Mutating an antibody Fv against the RimM PRC barrel

The target was the PRC barrel domain of ribosome maturation factor RimM from Gluconacetobacter diazotrophicus. Its binding site combined hydrophobic side chains, exposed backbone and several charged residues.

Target: QDEFYFTDLIGMDVRAQGTDAPLGRVLVVHDYGAGVSLELGGQGHAPLILPFTRACFPVVDVAAGRIEAVLPDEIEVQGDLSD

Starting Fv: VH: QVQLVQSEAEVKKPGSSVKVSCKASGGLFSNSAISWVRQAPGQGLEWMGGIILIFGSINYAQKFQGRVTITADKSTSTAYMELSSLRSEDTAVYYCARQEWGTVEDSDDDYDYWGQGTLVTVSS VL: DIQMTQSPSSLSASVGDRVTITCRASQSIGSDLNWYQQKPGKAPKLLIYAASKLESGVPSRFSGSGSGTDFTLTISSLQPEDFATYYCQQELTFPWTFGQGTKVEIK

Folding the sequences together gives this model.
């Protein structure tokens, strides 16, 4: 039986595309009925949930241990909701 | 180079089922999603459902819920869409589409590949 | 479901014209929008993904802009091979709905 590799995503380093700024690591994979989201955080980073779409995560490379994300121009209400 | 080859056109009677295959060659599913999209004659594109292969996450458009089943076989790199209880309005070309997330080495590769389409005709 | 509304439904244009097609989402989709070109008898071809990123091999006369709910596809100088039907599609939330299409015809 071949498992899907979302467990390999947990703990992967996430960087902002372009700037290479660290965004934390993947903490949780949320599989909502309307889509999948990744929860990022740890290492002093505020929790951040982004939809798992090609626009938000243009690079997902399990072999290289690297995920690149594109943040919205502003992070609205993310901190207000996560507590 | 990724190619998606779909199974041959089919003529079906109302009330029957059809299973369309979509075989990928030159690539693997692991970093992709497979969507099934249909187009009735003279009409626009209609998303039916898809599978995010990274997670095995399957979703169907509400219109097709209960009649459509999407599966994938990683060992043969083949996706399947089965539509049951066929009606004349299900006459359409059925496309599979593969959408990829980039990798560090291939971040500039094409992100979207489509099969050639499979005509399913439901005649009463 | 997120509804995608394209405008216009069809247009007539001449070679060399600048063409713009708009797509409006019924709720914010960020930048999770694709543009496709389809010619009769052929599968759709991706032109633009992530609202503004040009797919490999697509001529630079095609460009996309917008975020949130309002998006535009622009063809800066229409060529004979550009007469086709164009679709937008959102990929934020299942179902990944398409707009109804815009047919671009020769004048």

All structures and binding changes here were computed, not measured. Numbering is sequential along each chain. Antibody residues are marked heavy or light, and all others are the target's.

What heavy S to I at position 30 plus heavy V to P at position 104 produced was essentially unaltered predicted binding. The isoleucine touched target V62 instead of Y5. Proline, lacking an amide hydrogen, lost valine's backbone hydrogen bond to D61 and packed against V59. The start remained the running best.

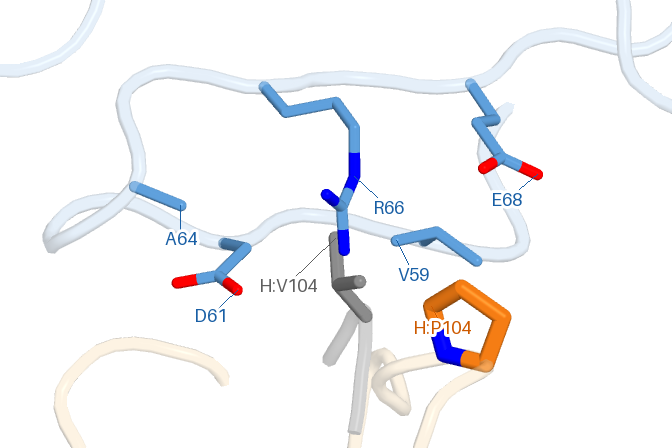
Heavy V to P at position 104 near target V59, D61 and R66, with the old side chain gray, the new orange and the target blue. Each close-up shows one of several predicted models, with close polar atoms joined by dashes; only those that persist from model to model count as bonds in the text.

Mutating heavy Q to E at position 99 and heavy W to L at position 101 spared predicted affinity. Leucine kept target F52 and V60 but lost T53, R54 and F57. The glutamate's new salt bridge with R54 may have compensated. Neither mutation was kept.

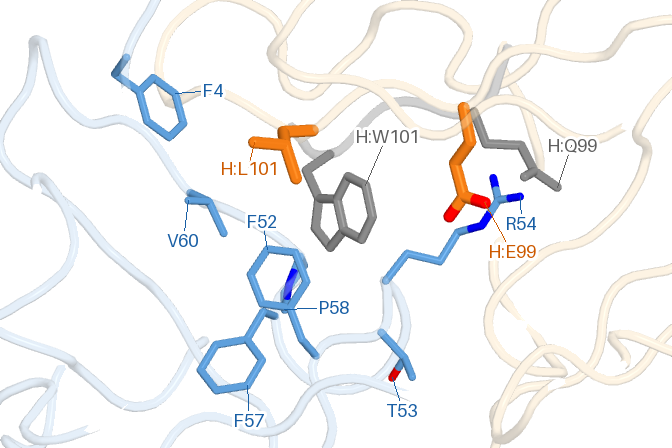
Heavy Q to E at position 99 and W to L at position 101 near target F52, R54 and V60.

Introducing heavy Q to Y at position 99 and heavy G to Y at position 102 decreased predicted affinity. Heavy Y99 still met target R54, but heavy Y102 lost glycine's backbone hydrogen bonds to P58 and V60, perhaps because a bulky ring hindered close approach.

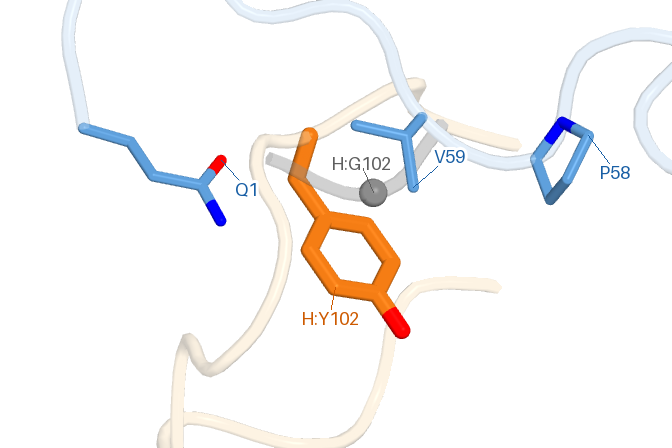
Heavy G to Y at position 102 near target P58 and V59.

Heavy S to N at position 57 with light G to L at position 30 produced tighter predicted binding. The asparagine lost serine's hydrogen bond to target D31, while leucine reached P72, where glycine had made no lasting contact. That hydrophobic packing plausibly helped, though it was not tested alone. This mutant became the running best.

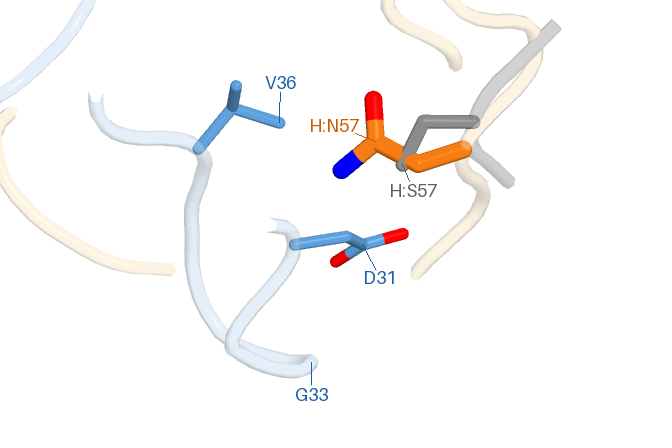
Heavy S to N at position 57 near target D31 and V36.

Mutating heavy S to I at position 30 and light S to R at position 31 preserved modelled affinity. Isoleucine contacted target F4 instead of E3, arginine only grazed A55, as serine had, and light L30 slipped off P72. Neither was carried forward.

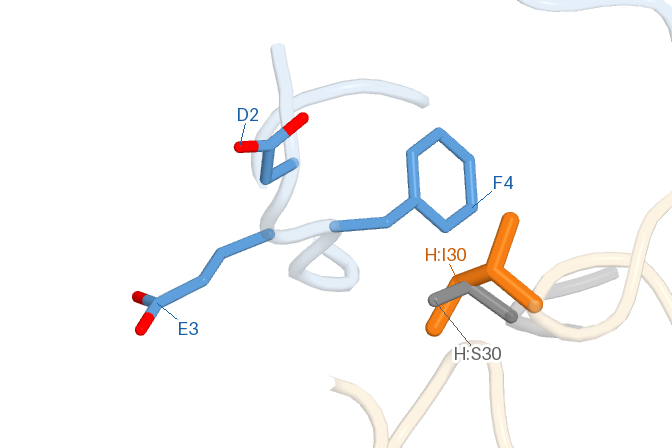
Heavy S to I at position 30 near target E3 and F4.

Introducing heavy N to W at position 57 and heavy W to L at position 101 greatly decreased predicted affinity. The pair removed the ring lying against target F52, T53, R54, F57 and V60 and added bulk near D31. The mutant could not be placed reliably, so its contacts were unknown.

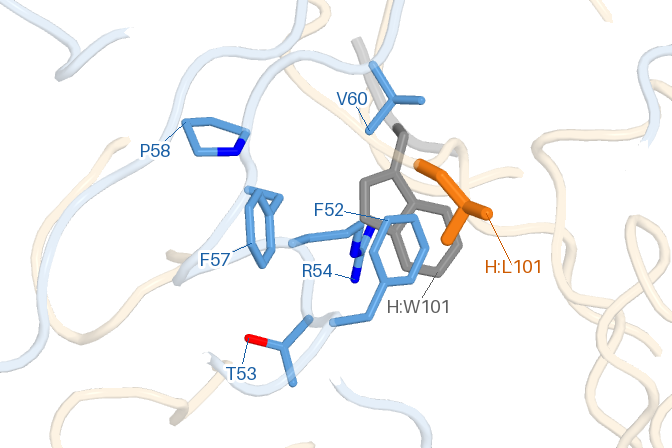
Heavy W to L at position 101, laid onto the earlier design's pose, near target F52, F57 and V60.

What heavy V to G at position 104 and light L to V at position 30 produced was weaker predicted binding. Light V30 still reached target P72, but glycine gave up the backbone bond to D61 and the packing against D61 and R66. Added flexibility may have loosened the loop.

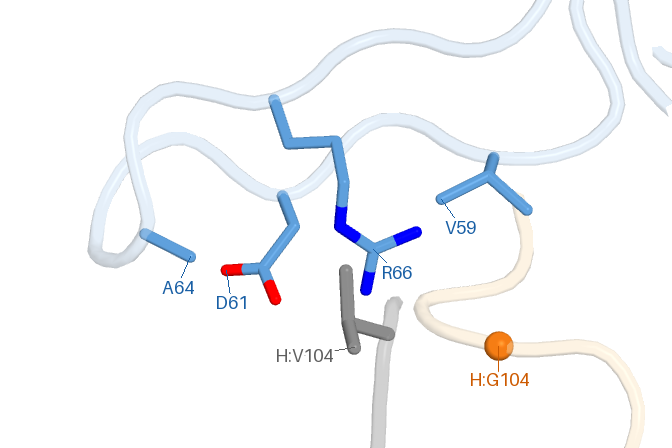
Heavy V to G at position 104 near target V59, D61 and R66.

The mutant with heavy I to T at position 54 and light D to E at position 32 had about the same predicted affinity and was set aside. The smaller, polar threonine drew away from target F52, while glutamate preserved the hydrogen bond to T53. Target R54 lost its salt bridge with light E91 but gained a hydrogen bond to the heavy E100 backbone.

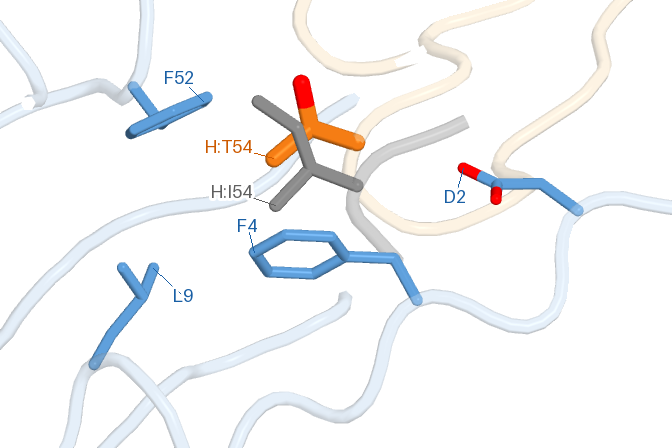
Heavy I to T at position 54 near target F4 and F52.

Introducing heavy V to I at position 104 and heavy Y to F at position 111 sharply decreased computed affinity. Both kept their backbone bonds, to target D61 and R54 respectively, but isoleucine stopped packing against D61. Light E91 also lost its salt bridge and heavy W101 its T53 contact, suggesting that conservative mutations can disturb other parts of an interface.

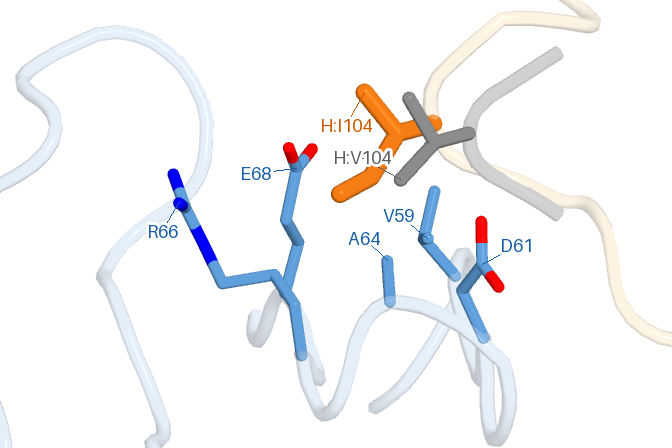
Heavy V to I at position 104 near target D61 and R66.

Heavy N to S at position 57 with heavy V to P at position 104 produced much weaker predicted binding. Serine regained its bond to target D31, while proline lost the backbone bond to D61 and the R66 contact. Proline had been tolerated earlier in another background, so these losses did not fully explain the drop.

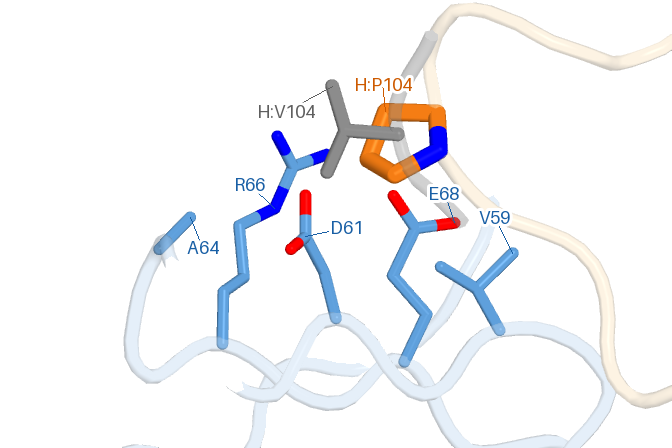
Heavy V to P at position 104 near target V59, D61 and R66.

Mutating heavy N to R at position 59 and heavy D to F at position 112 severely compromised predicted affinity. The asparagine had hydrogen-bonded to the target G33 backbone, and the aspartate had sat near R54. Both places may suit small polar residues, but there was no dependable model of the complex to check.

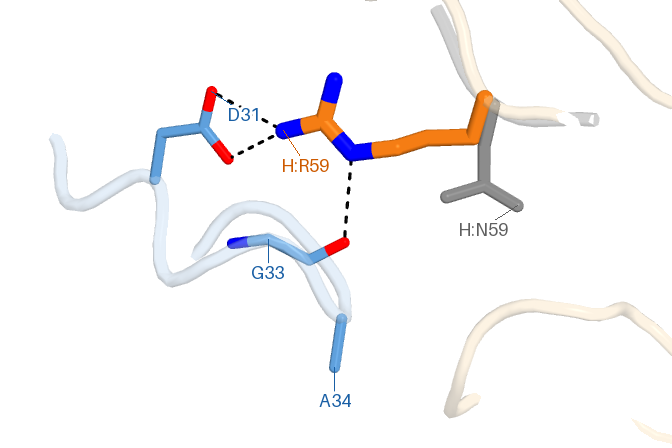
Heavy N to R at position 59 near target D31, G33 and A34.

Introducing heavy F to I at position 55 and light F to Q at position 94 greatly decreased predicted affinity. Isoleucine still met target F6, L9, V36 and F52 but no longer reached V29. Glutamine kept the backbone bond to A34 but lost the packing there. The aromatic rings probably covered these nonpolar surfaces better.

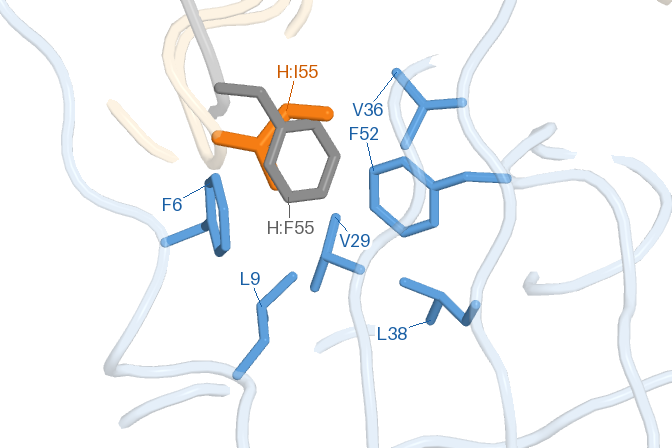
Heavy F to I at position 55 near target F6, L9, V29, V36 and F52.

What heavy W to M at position 101 and heavy V to W at position 104 produced was far weaker predicted binding. A flexible chain replaced the broad ring against target F52 and F57, and a large ring replaced the compact valine by D61 and R66. The resulting structure was too uncertain to interpret.

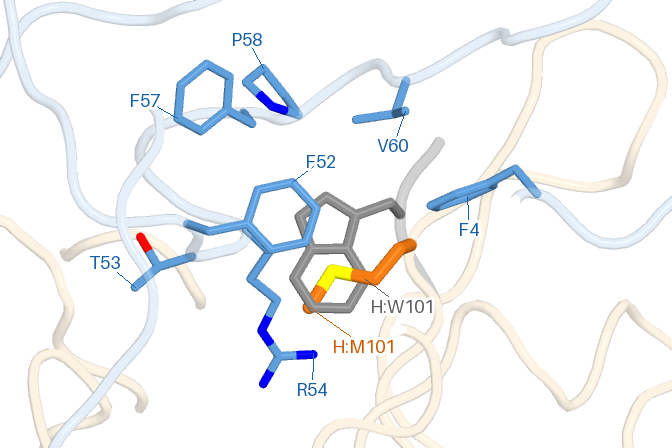
Heavy W to M at position 101 near target F52, F57 and V60.

Mutating heavy I to M at position 54 and light S to R at position 31 boosted predicted affinity. Methionine traded target F52 for F4 and L9, while arginine only brushed A55 and D73. Heavy S30 also gained contact with F4, and light L30 with P51. Methionine's longer hydrophobic reach seemed the likelier cause, although no mutant isolated it. Both mutations joined the running best.

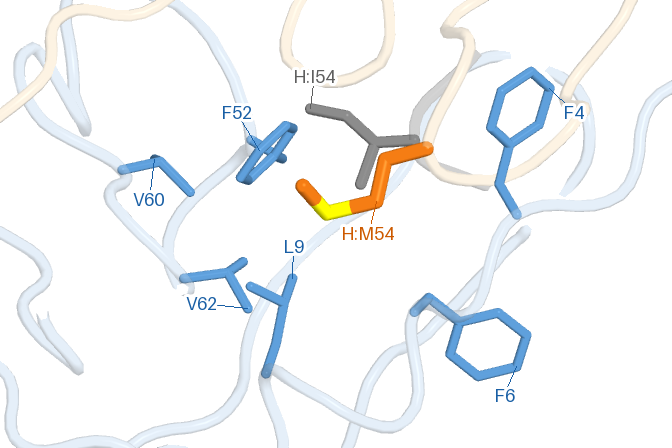
Heavy I to M at position 54 near target F4, L9 and F52.

Introducing heavy G to D at position 56 and heavy S to Q at position 107 left predicted affinity about unchanged. Neither position engaged the target consistently before or after, which probably explained the tolerance. The running best stood.

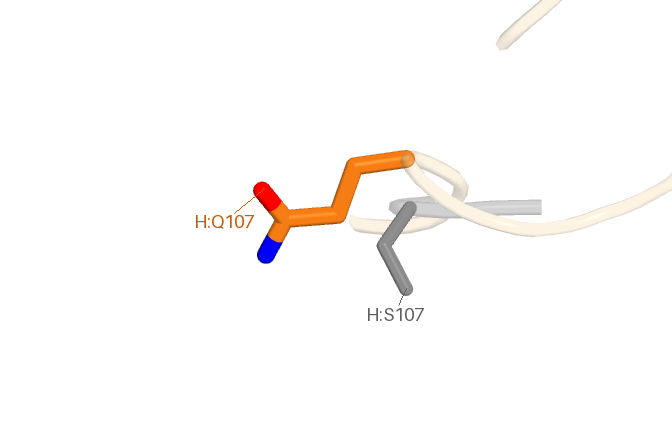
Heavy S to Q at position 107, with no target residue close enough to draw.

Heavy Q to W at position 99 with light L to V at position 92 produced much weaker predicted binding. The shorter valine lost target P51. Heavy W99 maintained contact with R54, but neighbouring heavy W101 came away from T53 and R54, possibly through crowding.

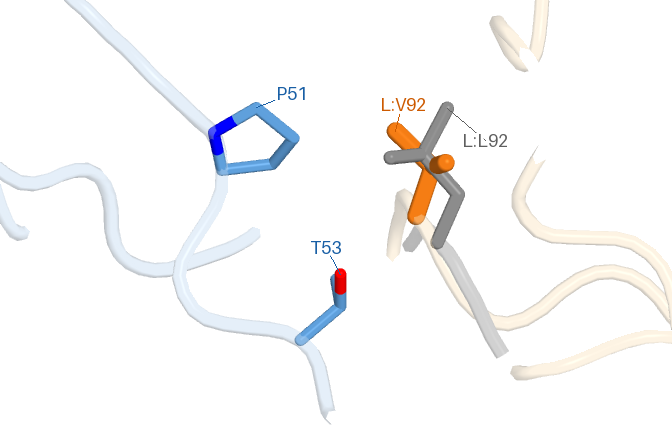
Light L to V at position 92 near target P51 and T53.

Mutating heavy G to N at position 102 and heavy Y to F at position 111 badly compromised predicted affinity. Asparagine retained the backbone bonds to target P58 and V60, and phenylalanine engaged R54 more closely than tyrosine had. Heavy W101 lost its packing against F57, and heavy S30 against F4, but the contacts did not clearly account for so large a fall.

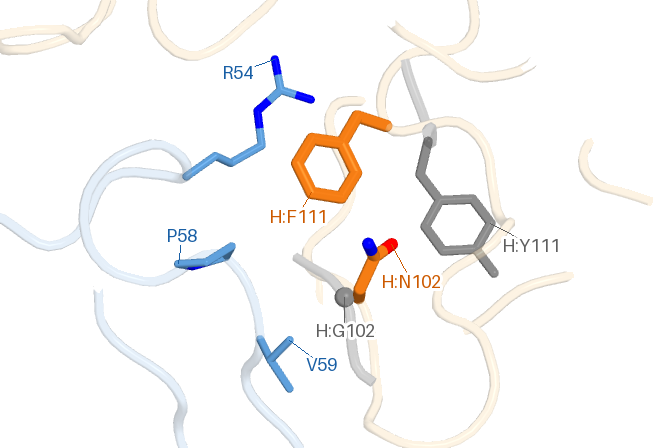
Heavy G to N at position 102 and Y to F at position 111 near target R54, P58 and V59.

The overall best carried heavy I to M at position 54, heavy S to N at position 57, light G to L at position 30 and light S to R at position 31. It was predicted to bind far better than the start, with moderate confidence in the modelled interface.

Final Fv: VH: QVQLVQSEAEVKKPGSSVKVSCKASGGLFSNSAISWVRQAPGQGLEWMGGIILMFGNINYAQKFQGRVTITADKSTSTAYMELSSLRSEDTAVYYCARQEWGTVEDSDDDYDYWGQGTLVTVSS VL: DIQMTQSPSSLSASVGDRVTITCRASQSILRDLNWYQQKPGKAPKLLIYAASKLESGVPSRFSGSGSGTDFTLTISSLQPEDFATYYCQQELTFPWTFGQGTKVEIK

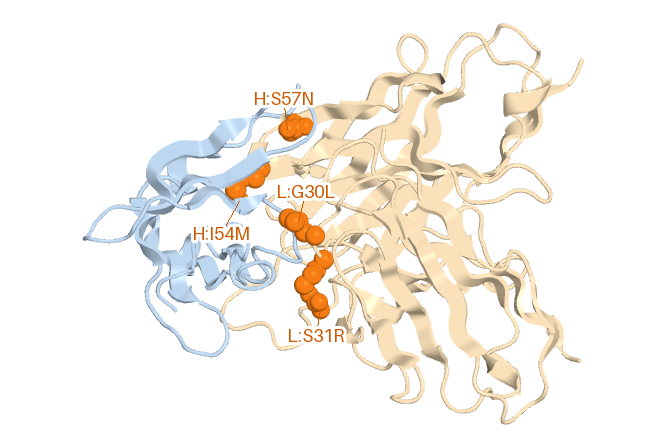
The final complex, with the target pale blue, the binder pale orange and the mutated side chains as orange spheres.

Taken together, the predictions favored broad hydrophobic coverage: aromatic heavy F55 against target F6, L9, V29, V36 and F52, heavy W101 against F52, F57 and V60, and light F94 against A34. Long aliphatic side chains extended it, with heavy M54 on F4 and L9, light L30 on P51 and P72, and light L92 on P51. They also favored small heavy G102 and compact heavy V104, whose backbones bonded to P58, V60 and D61. Acidic light E91 and heavy D112 paired with R54, while light D32 hydrogen-bonded to T53 and, in the final model, heavy N57 to D31.

The predictions argued against aromatic bulk at heavy 99, larger residues at heavy 102, phenylalanine at heavy 111 and, in most combinations, replacing heavy W101 or V104. Because the mutations came in pairs, each of these single-position preferences remained an inference.